# Substitutions at the interface of a minibinder with a YbjN domain-containing protein

The surface that the binder covers on its target, a YbjN domain-containing protein from Micrococcales, is largely helical. It runs from a mostly hydrophobic patch, along a helix bearing both nonpolar and polar side chains, to a short loop containing a tryptophan. All structures and binding effects described here are computed rather than measured, and may be mistaken.

Target sequence, possibly a single domain of the protein: MGFFTKDTSVPTPPALGPLSRDRVTAALDARDMRYAIDDDGDVGGYWDGHLFYFFIMGQSGEYLQTRGRWNRKVGIDQLQAVTEIVNEWNASRLWPKGYVRAEDEVVGVYAEHTVDYEHGVSDQQIDLQLACGISTGLQLFEHLDEKYPAEAAAARAEMDAN

Starting minibinder, 91 residues: GEAEVIVTIRPLKEVDKEEYLEELEEIAEYIAEEYGVDAEVELEGDKFVIYFTGDAPTVRDMMIASAPEIFSNVFDLFGWGFSFSAEYVPR

Computed backbone of the complex, before any changes:
Amino acid sequence: MGFFTKDTSVPTPPALGPLSRDRVTAALDARDMRYAIDDDGDVGGYWDGHLFYFFIMGQSGEYLQTRGRWNRKVGIDQLQAVTEIVNEWNASRLWPKGYVRAEDEVVGVYAEHTVDYEHGVSDQQIDLQLACGISTGLQLFEHLDEKYPAEAAAARAEMDAN
Amino acid sequence: GEAEVIVTIRPLKEVDKEEYLEELEEIAEYIAEEYGVDAEVELEGDKFVIYFTGDAPTVRDMMIASAPEIFSNVFDLFGWGFSFSAEYVPR
């Protein structure tokens, strides 16, 4: 120990390293979360029946995107109403990015959270951003469930009937 | 005028409501003191709701500057078992 150096008993900050799929699955494994890797190599799992994907994107794999899809079946005649609900959510809530698509005879609703890690990322940051994408997506979907309680009940009944 | 940030947290599993309310009150007070706003935590059915209120520019600055810190503290308390939103309500 040099006599001109300060005591460095404070913890070393978490190391930053490149984002990777293996680090995302390690984070899910550490929390005993169920997930699968699909034929395209994408990591996904289910929360309250909603499929969430955890995409690694960008030329160097530097973007982490959590994307959930609302699994309740609401008819396409509700497309405009659902779009207005999601737009109002986006206008007043910090997270997530919500959007709506016509998907044949039903309304598709997505929740996305995308973060750029071109300068590296710690394991704690990965945990926080996965949790943010999932937790805020879930609350958008819960808000929609409150507007469509019969469809939410039907979807949950299917899950329980297994 | 005044404005408000509403943080809504729903646990995905049953939790000790009294214990978690106390922990959230500590988090809310810490953030509120840091930014010079008022905070109140309520249990509304199965949700914990934090109301941060104060002068509109101050509350807006708090939300912009502290949302990651608020989320991180909530995450430390609940782990992965919650849903979350933060809403800004102008007057």

At the start, the binder's fourth strand (F82 to Y88) lies across this surface, forming main-chain hydrogen bonds with target S92, L94 and S135. Its second helix presents F71 and F75 to target L128 and A131, and the loop residue W80 rests in the hydrophobic patch. Each step modifies the best design so far, called the template.

## 1. F to T at position 82 and Y to N at position 88

Given these substitutions, predicted binding drops sharply. In the template, binder F82 lies against target S135, and the backbone of binder Y88 pairs with that of target S92. The variant cannot be placed reliably on the target. Losing both aromatic rings may destabilize the fourth strand, although their effects cannot be separated. The template is unchanged.

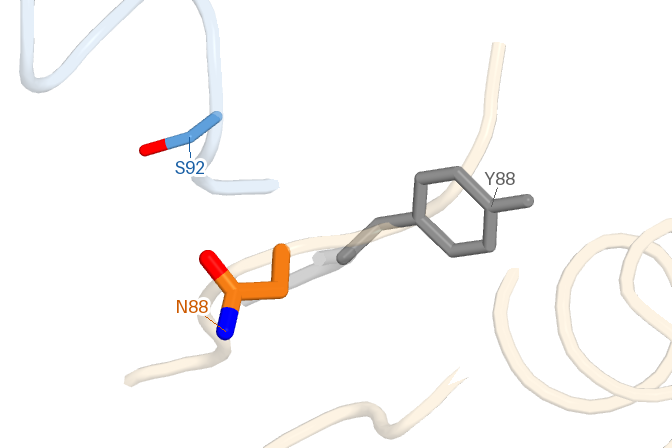
Y to N at position 88 beside target S92, with the variant overlaid on the template's pose (old side chain gray, new orange, target blue). Throughout, dashed lines are the polar contacts of just the one model drawn; the text counts only contacts that most of the models share.

## 2. P to A at position 57 and A to I at position 86

In terms of predicted binding, this pair is an improvement over the template. Position 57, in the second helix, has no persistent contact with the target in either form. Position 86 keeps its main-chain hydrogen bond to target L94, while isoleucine adds packing against L94 and W95. A β-branched hydrophobic residue plausibly suits both the strand and this nonpolar loop, though removing a helix proline may also help. Both substitutions are carried forward.

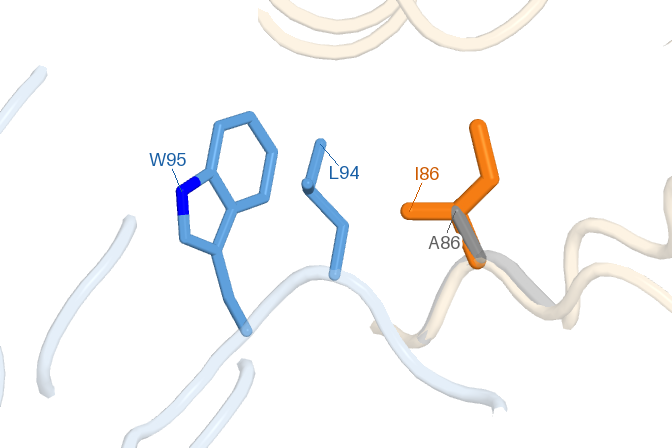
A to I at position 86, with target L94 and W95.

## 3. F to L at position 75

For this variant, we expect stronger binding than the template's. Leucine retains the helix's contacts with target L128 and A131 but gives up the one with D127. Binder W80 now hydrogen-bonds to D127 and also reaches A131, which suggests that a smaller neighbor lets the tryptophan settle more favorably. L75 enters the template.

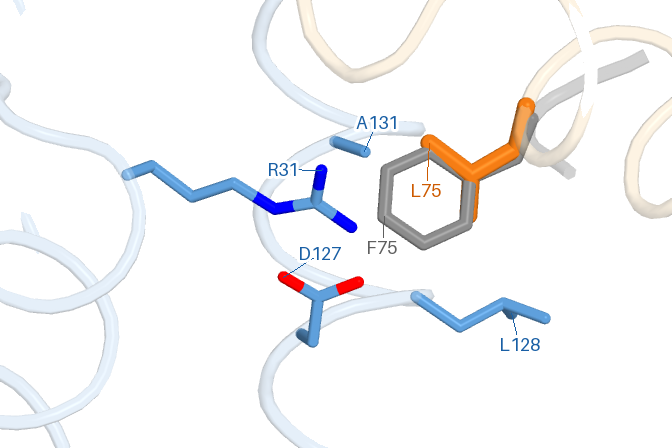
F to L at position 75, with target R31, D127, L128 and A131.

## 4. S to P at position 83 and S to D at position 85

Modelled binding drops with these substitutions. Both strand positions lose their backbone hydrogen bonds to target Q139, although D85 still bonds to it through its side chain and gains a salt bridge with target R93. Binder T8, R10 and L75 also lose some packing. Proline lacks an amide hydrogen and aspartate is a poor strand former, so either could disturb the backbone here. Neither is kept.

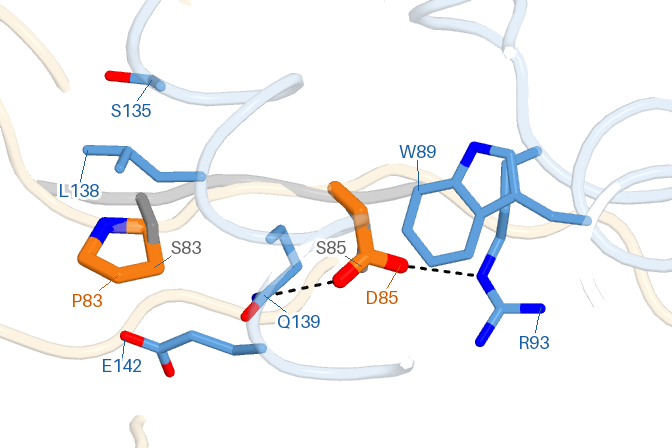
S to P at position 83 and S to D at position 85, with target residues including R93, Q139 and E142.

## 5. V to A at position 41 and S to P at position 83

In computed binding, this pair is a large setback from the template. Position 41, in the second strand, stays out of the interface. The binder shifts, position 83 leaves target L138 and Q139, and binder F82 and F84 lose their packing on target S135 and W95, respectively. Since P83 stays in contact in step 4, the smaller residue at 41 may compound its effect by loosening the fold. The template stands.

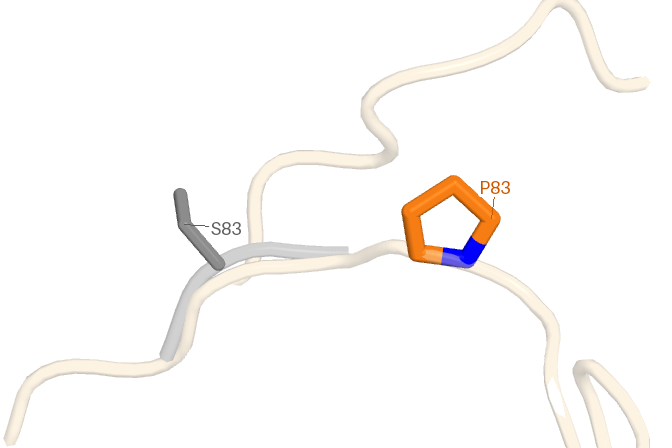
S to P at position 83, with the template overlaid on the variant's pose and no target residue near enough to draw.

## 6. W to Y at position 80 and I to A at position 86

We expect this variant to bind more weakly than the template. Tyrosine still hydrogen-bonds to target D127 but does not reach L28 or L130, which the larger indole touches. Alanine at 86 gives up the packing on target L94, which binder M63 now contacts. Reduced hydrophobic burial at either site could account for the result, and the template retains W80 and I86.

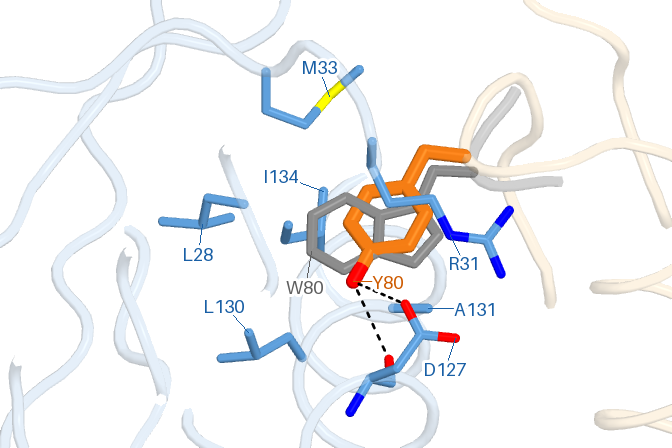
W to Y at position 80, with target L28, R31, M33, D127, L130, A131 and I134.

## 7. S to L at position 83 and S to H at position 85

With both serines replaced, predicted binding falls steeply. In the template they sit close against target Q139 and hydrogen-bond to it, flanked by target L138 and W89. No dependable binding arrangement emerges for the variant, so crowding by the bulkier side chains is only a possible explanation. The serines remain.

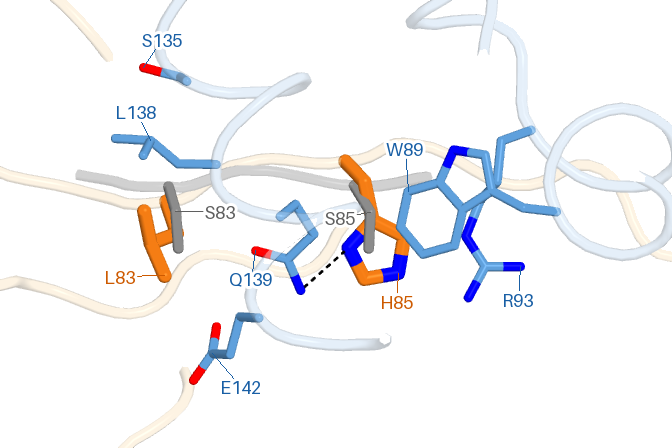
S to L at position 83 and S to H at position 85, with target residues including W89, L138 and Q139.

## 8. K to R at position 47

For predicted binding, this substitution is neither a gain nor a loss. Either residue reaches from the third strand to form a salt bridge with target E146, so the two positive groups appear interchangeable. The template keeps lysine.

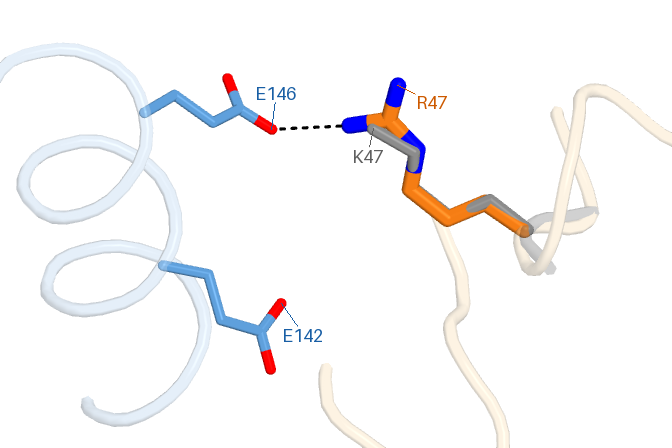
K to R at position 47, with target E142 and E146.

## 9. S to D at position 85

Binding of this variant is expected to be weaker than the template's. Aspartate gains a salt bridge with target R93 but loses the serine's backbone and side-chain hydrogen bonds to target Q139. The new charge pair apparently fails to compensate, and this substitution may explain at least part of the decline in step 4. It is discarded.

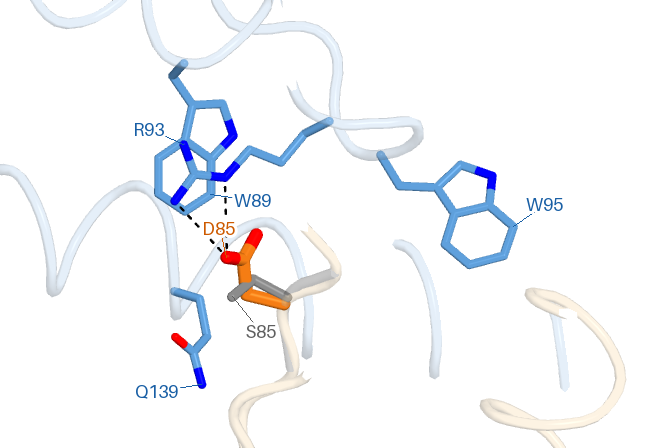
S to D at position 85, with target W89, R93, W95 and Q139.

## 10. E to K at position 87

Given this charge reversal, computed binding stays about level. The salt bridge with target R93 gives way to a close approach of like charges, while packing against target S92 and R93 persists. The contacts do not explain the tolerance, though solvent may screen the charges. The template keeps glutamate.

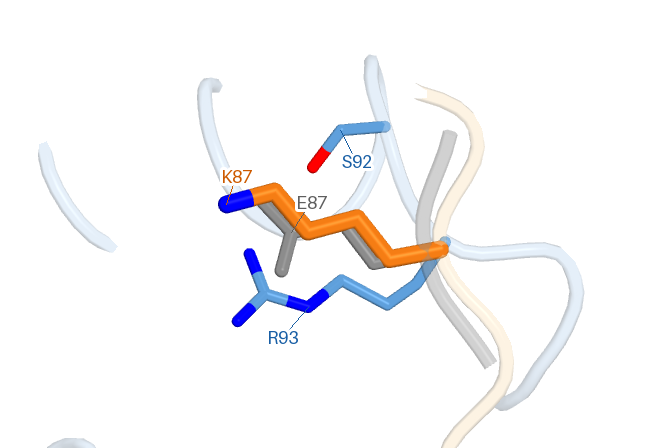
E to K at position 87, with target S92 and R93.

## 11. W to P at position 80 and S to V at position 83

In modelled binding, this pair falls far behind the template. Of the broad patch covered by the tryptophan, proline touches only target R31. V83 remains against target L138 and Q139, but both it and binder T8 lose their backbone hydrogen bonds to Q139. The vacated patch and the disrupted bonding may both contribute, and neither substitution is retained.

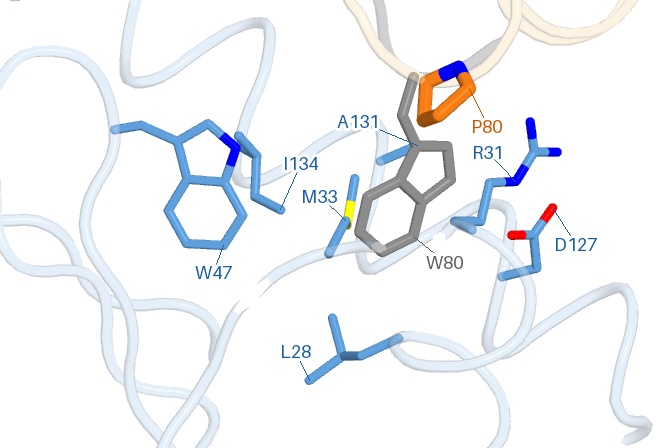
W to P at position 80, with target L28, R31, M33, W47, D127, A131 and I134.

## 12. T to Y at position 8 and P to E at position 68

We expect this variant to bind more strongly than the template. In the first strand, Y8 preserves the backbone hydrogen bond to target Q139 and now packs against target R93 instead. In the second helix, P68 only grazes target W95, whereas E68 lies against target L128 and hydrogen-bonds to Q129. Binder S85 and E87 also gain hydrogen bonds to target R93 and S92, respectively. The new contacts and a more regular helix are both plausible causes, and the substitutions enter the template together.

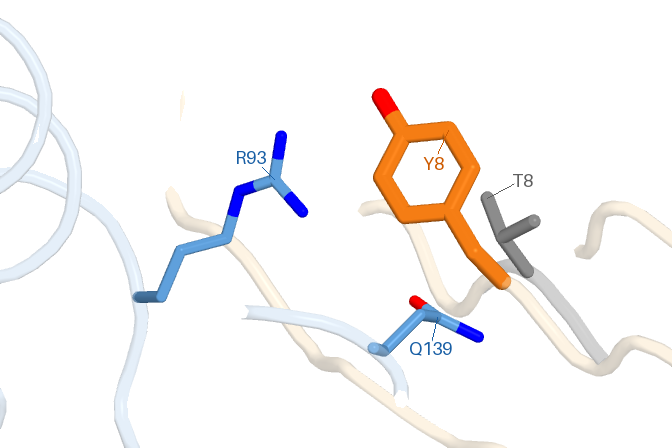
T to Y at position 8, with target R93 and Q139.

## 13. L to F at position 75 and E to D at position 87

With these substitutions, predicted binding drops. Phenylalanine again touches target D127. The shorter D87 keeps the hydrogen bond to target S92 and the salt bridge with R93, but no longer packs against S92. The result agrees with the preference for leucine in step 3, though aspartate may share the cost. The template is unchanged.

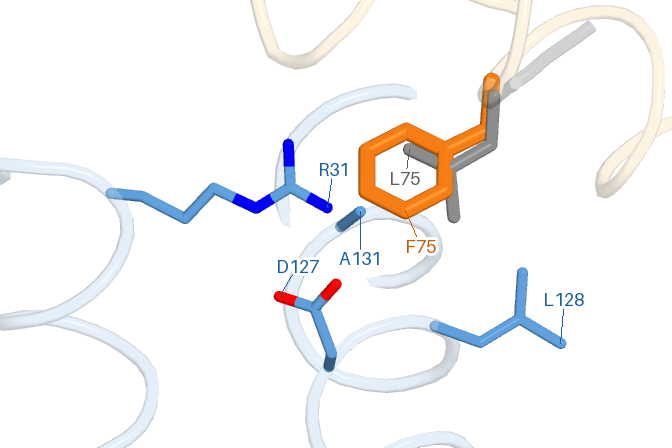
L to F at position 75, with target R31, D127, L128 and A131.

## 14. F to V at position 71 and L to Y at position 75

In terms of predicted binding, this pair is a major loss relative to the template. V71 gains target W95 but loses A131, while Y75 leaves target L128 and hydrogen-bonds to R31 and D127. Binder E68 also loses L128, and binder F84 trades packing on target W95 and T136 for S135. The added polar contacts seem unable to offset this rearranged hydrophobic packing. Neither substitution is kept.

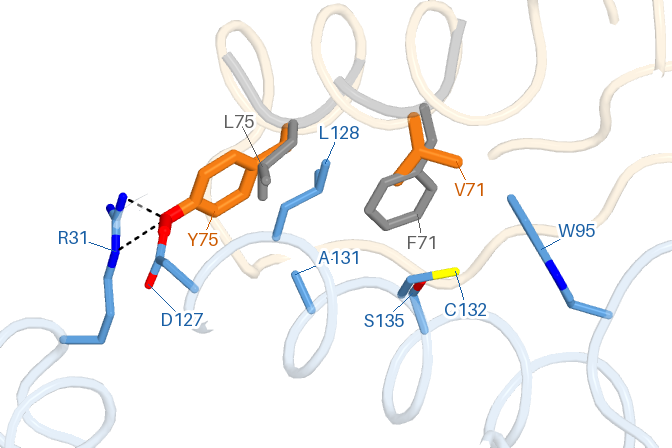
F to V at position 71 and L to Y at position 75, with target residues including R31, W95, D127, L128 and A131.

## 15. Y to F at position 88

For this variant, we expect binding on par with the template's. Position 88 meets target S92 through a main-chain hydrogen bond, which survives the change, so the hydroxyl appears dispensable. Tyrosine stays.

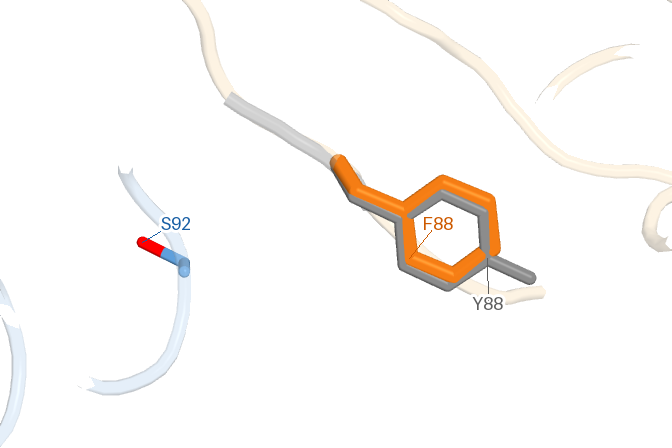
Y to F at position 88, with target S92.

## The resulting design and the preferences of the target

The best design is that of step 12, which is predicted to bind far better than the start. It differs from the starting binder in carrying Y8, A57, E68, L75 and I86.

Final sequence: GEAEVIVYIRPLKEVDKEEYLEELEEIAEYIAEEYGVDAEVELEGDKFVIYFTGDAATVRDMMIASAEEIFSNVLDLFGWGFSFSIEYVPR

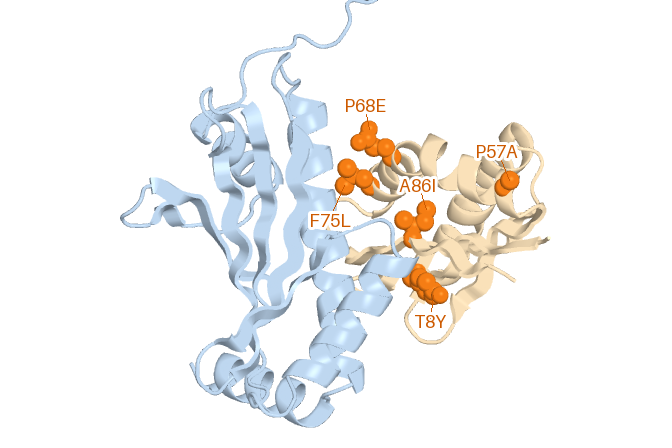
The final complex, with the target pale blue, the binder pale orange and side chains that differ from the start as orange spheres.

The predictions favor a binder whose fourth strand hydrogen-bonds to the target's main chain at S92, L94 and S135, and stays closely bonded to target Q139. Along that strand they favor small, polar serines at 83 and 85 and a branched hydrophobic residue at 86, with the aromatic rings at 82 and 88 retained. Binder F84 contacts target W95 and T136, but its importance is untested. Beyond the strand, the favored arrangement has tryptophan at 80 in the hydrophobic patch, and phenylalanine at 71 with leucine at 75 over target L128 and A131. Tyrosine at 8 and glutamate at 68 are supported only as a pair, as are alanine at 57 and isoleucine at 86.

The binder tolerates arginine at 47, lysine at 87 and phenylalanine at 88 with little predicted effect. The predictions disfavor phenylalanine at 75 and aspartate at 85. From combined substitutions, they also caution against smaller residues at 71 and 80, tyrosine at 75, proline at 83, bulkier residues at 83 and 85, and small polar replacements at 82 and 88.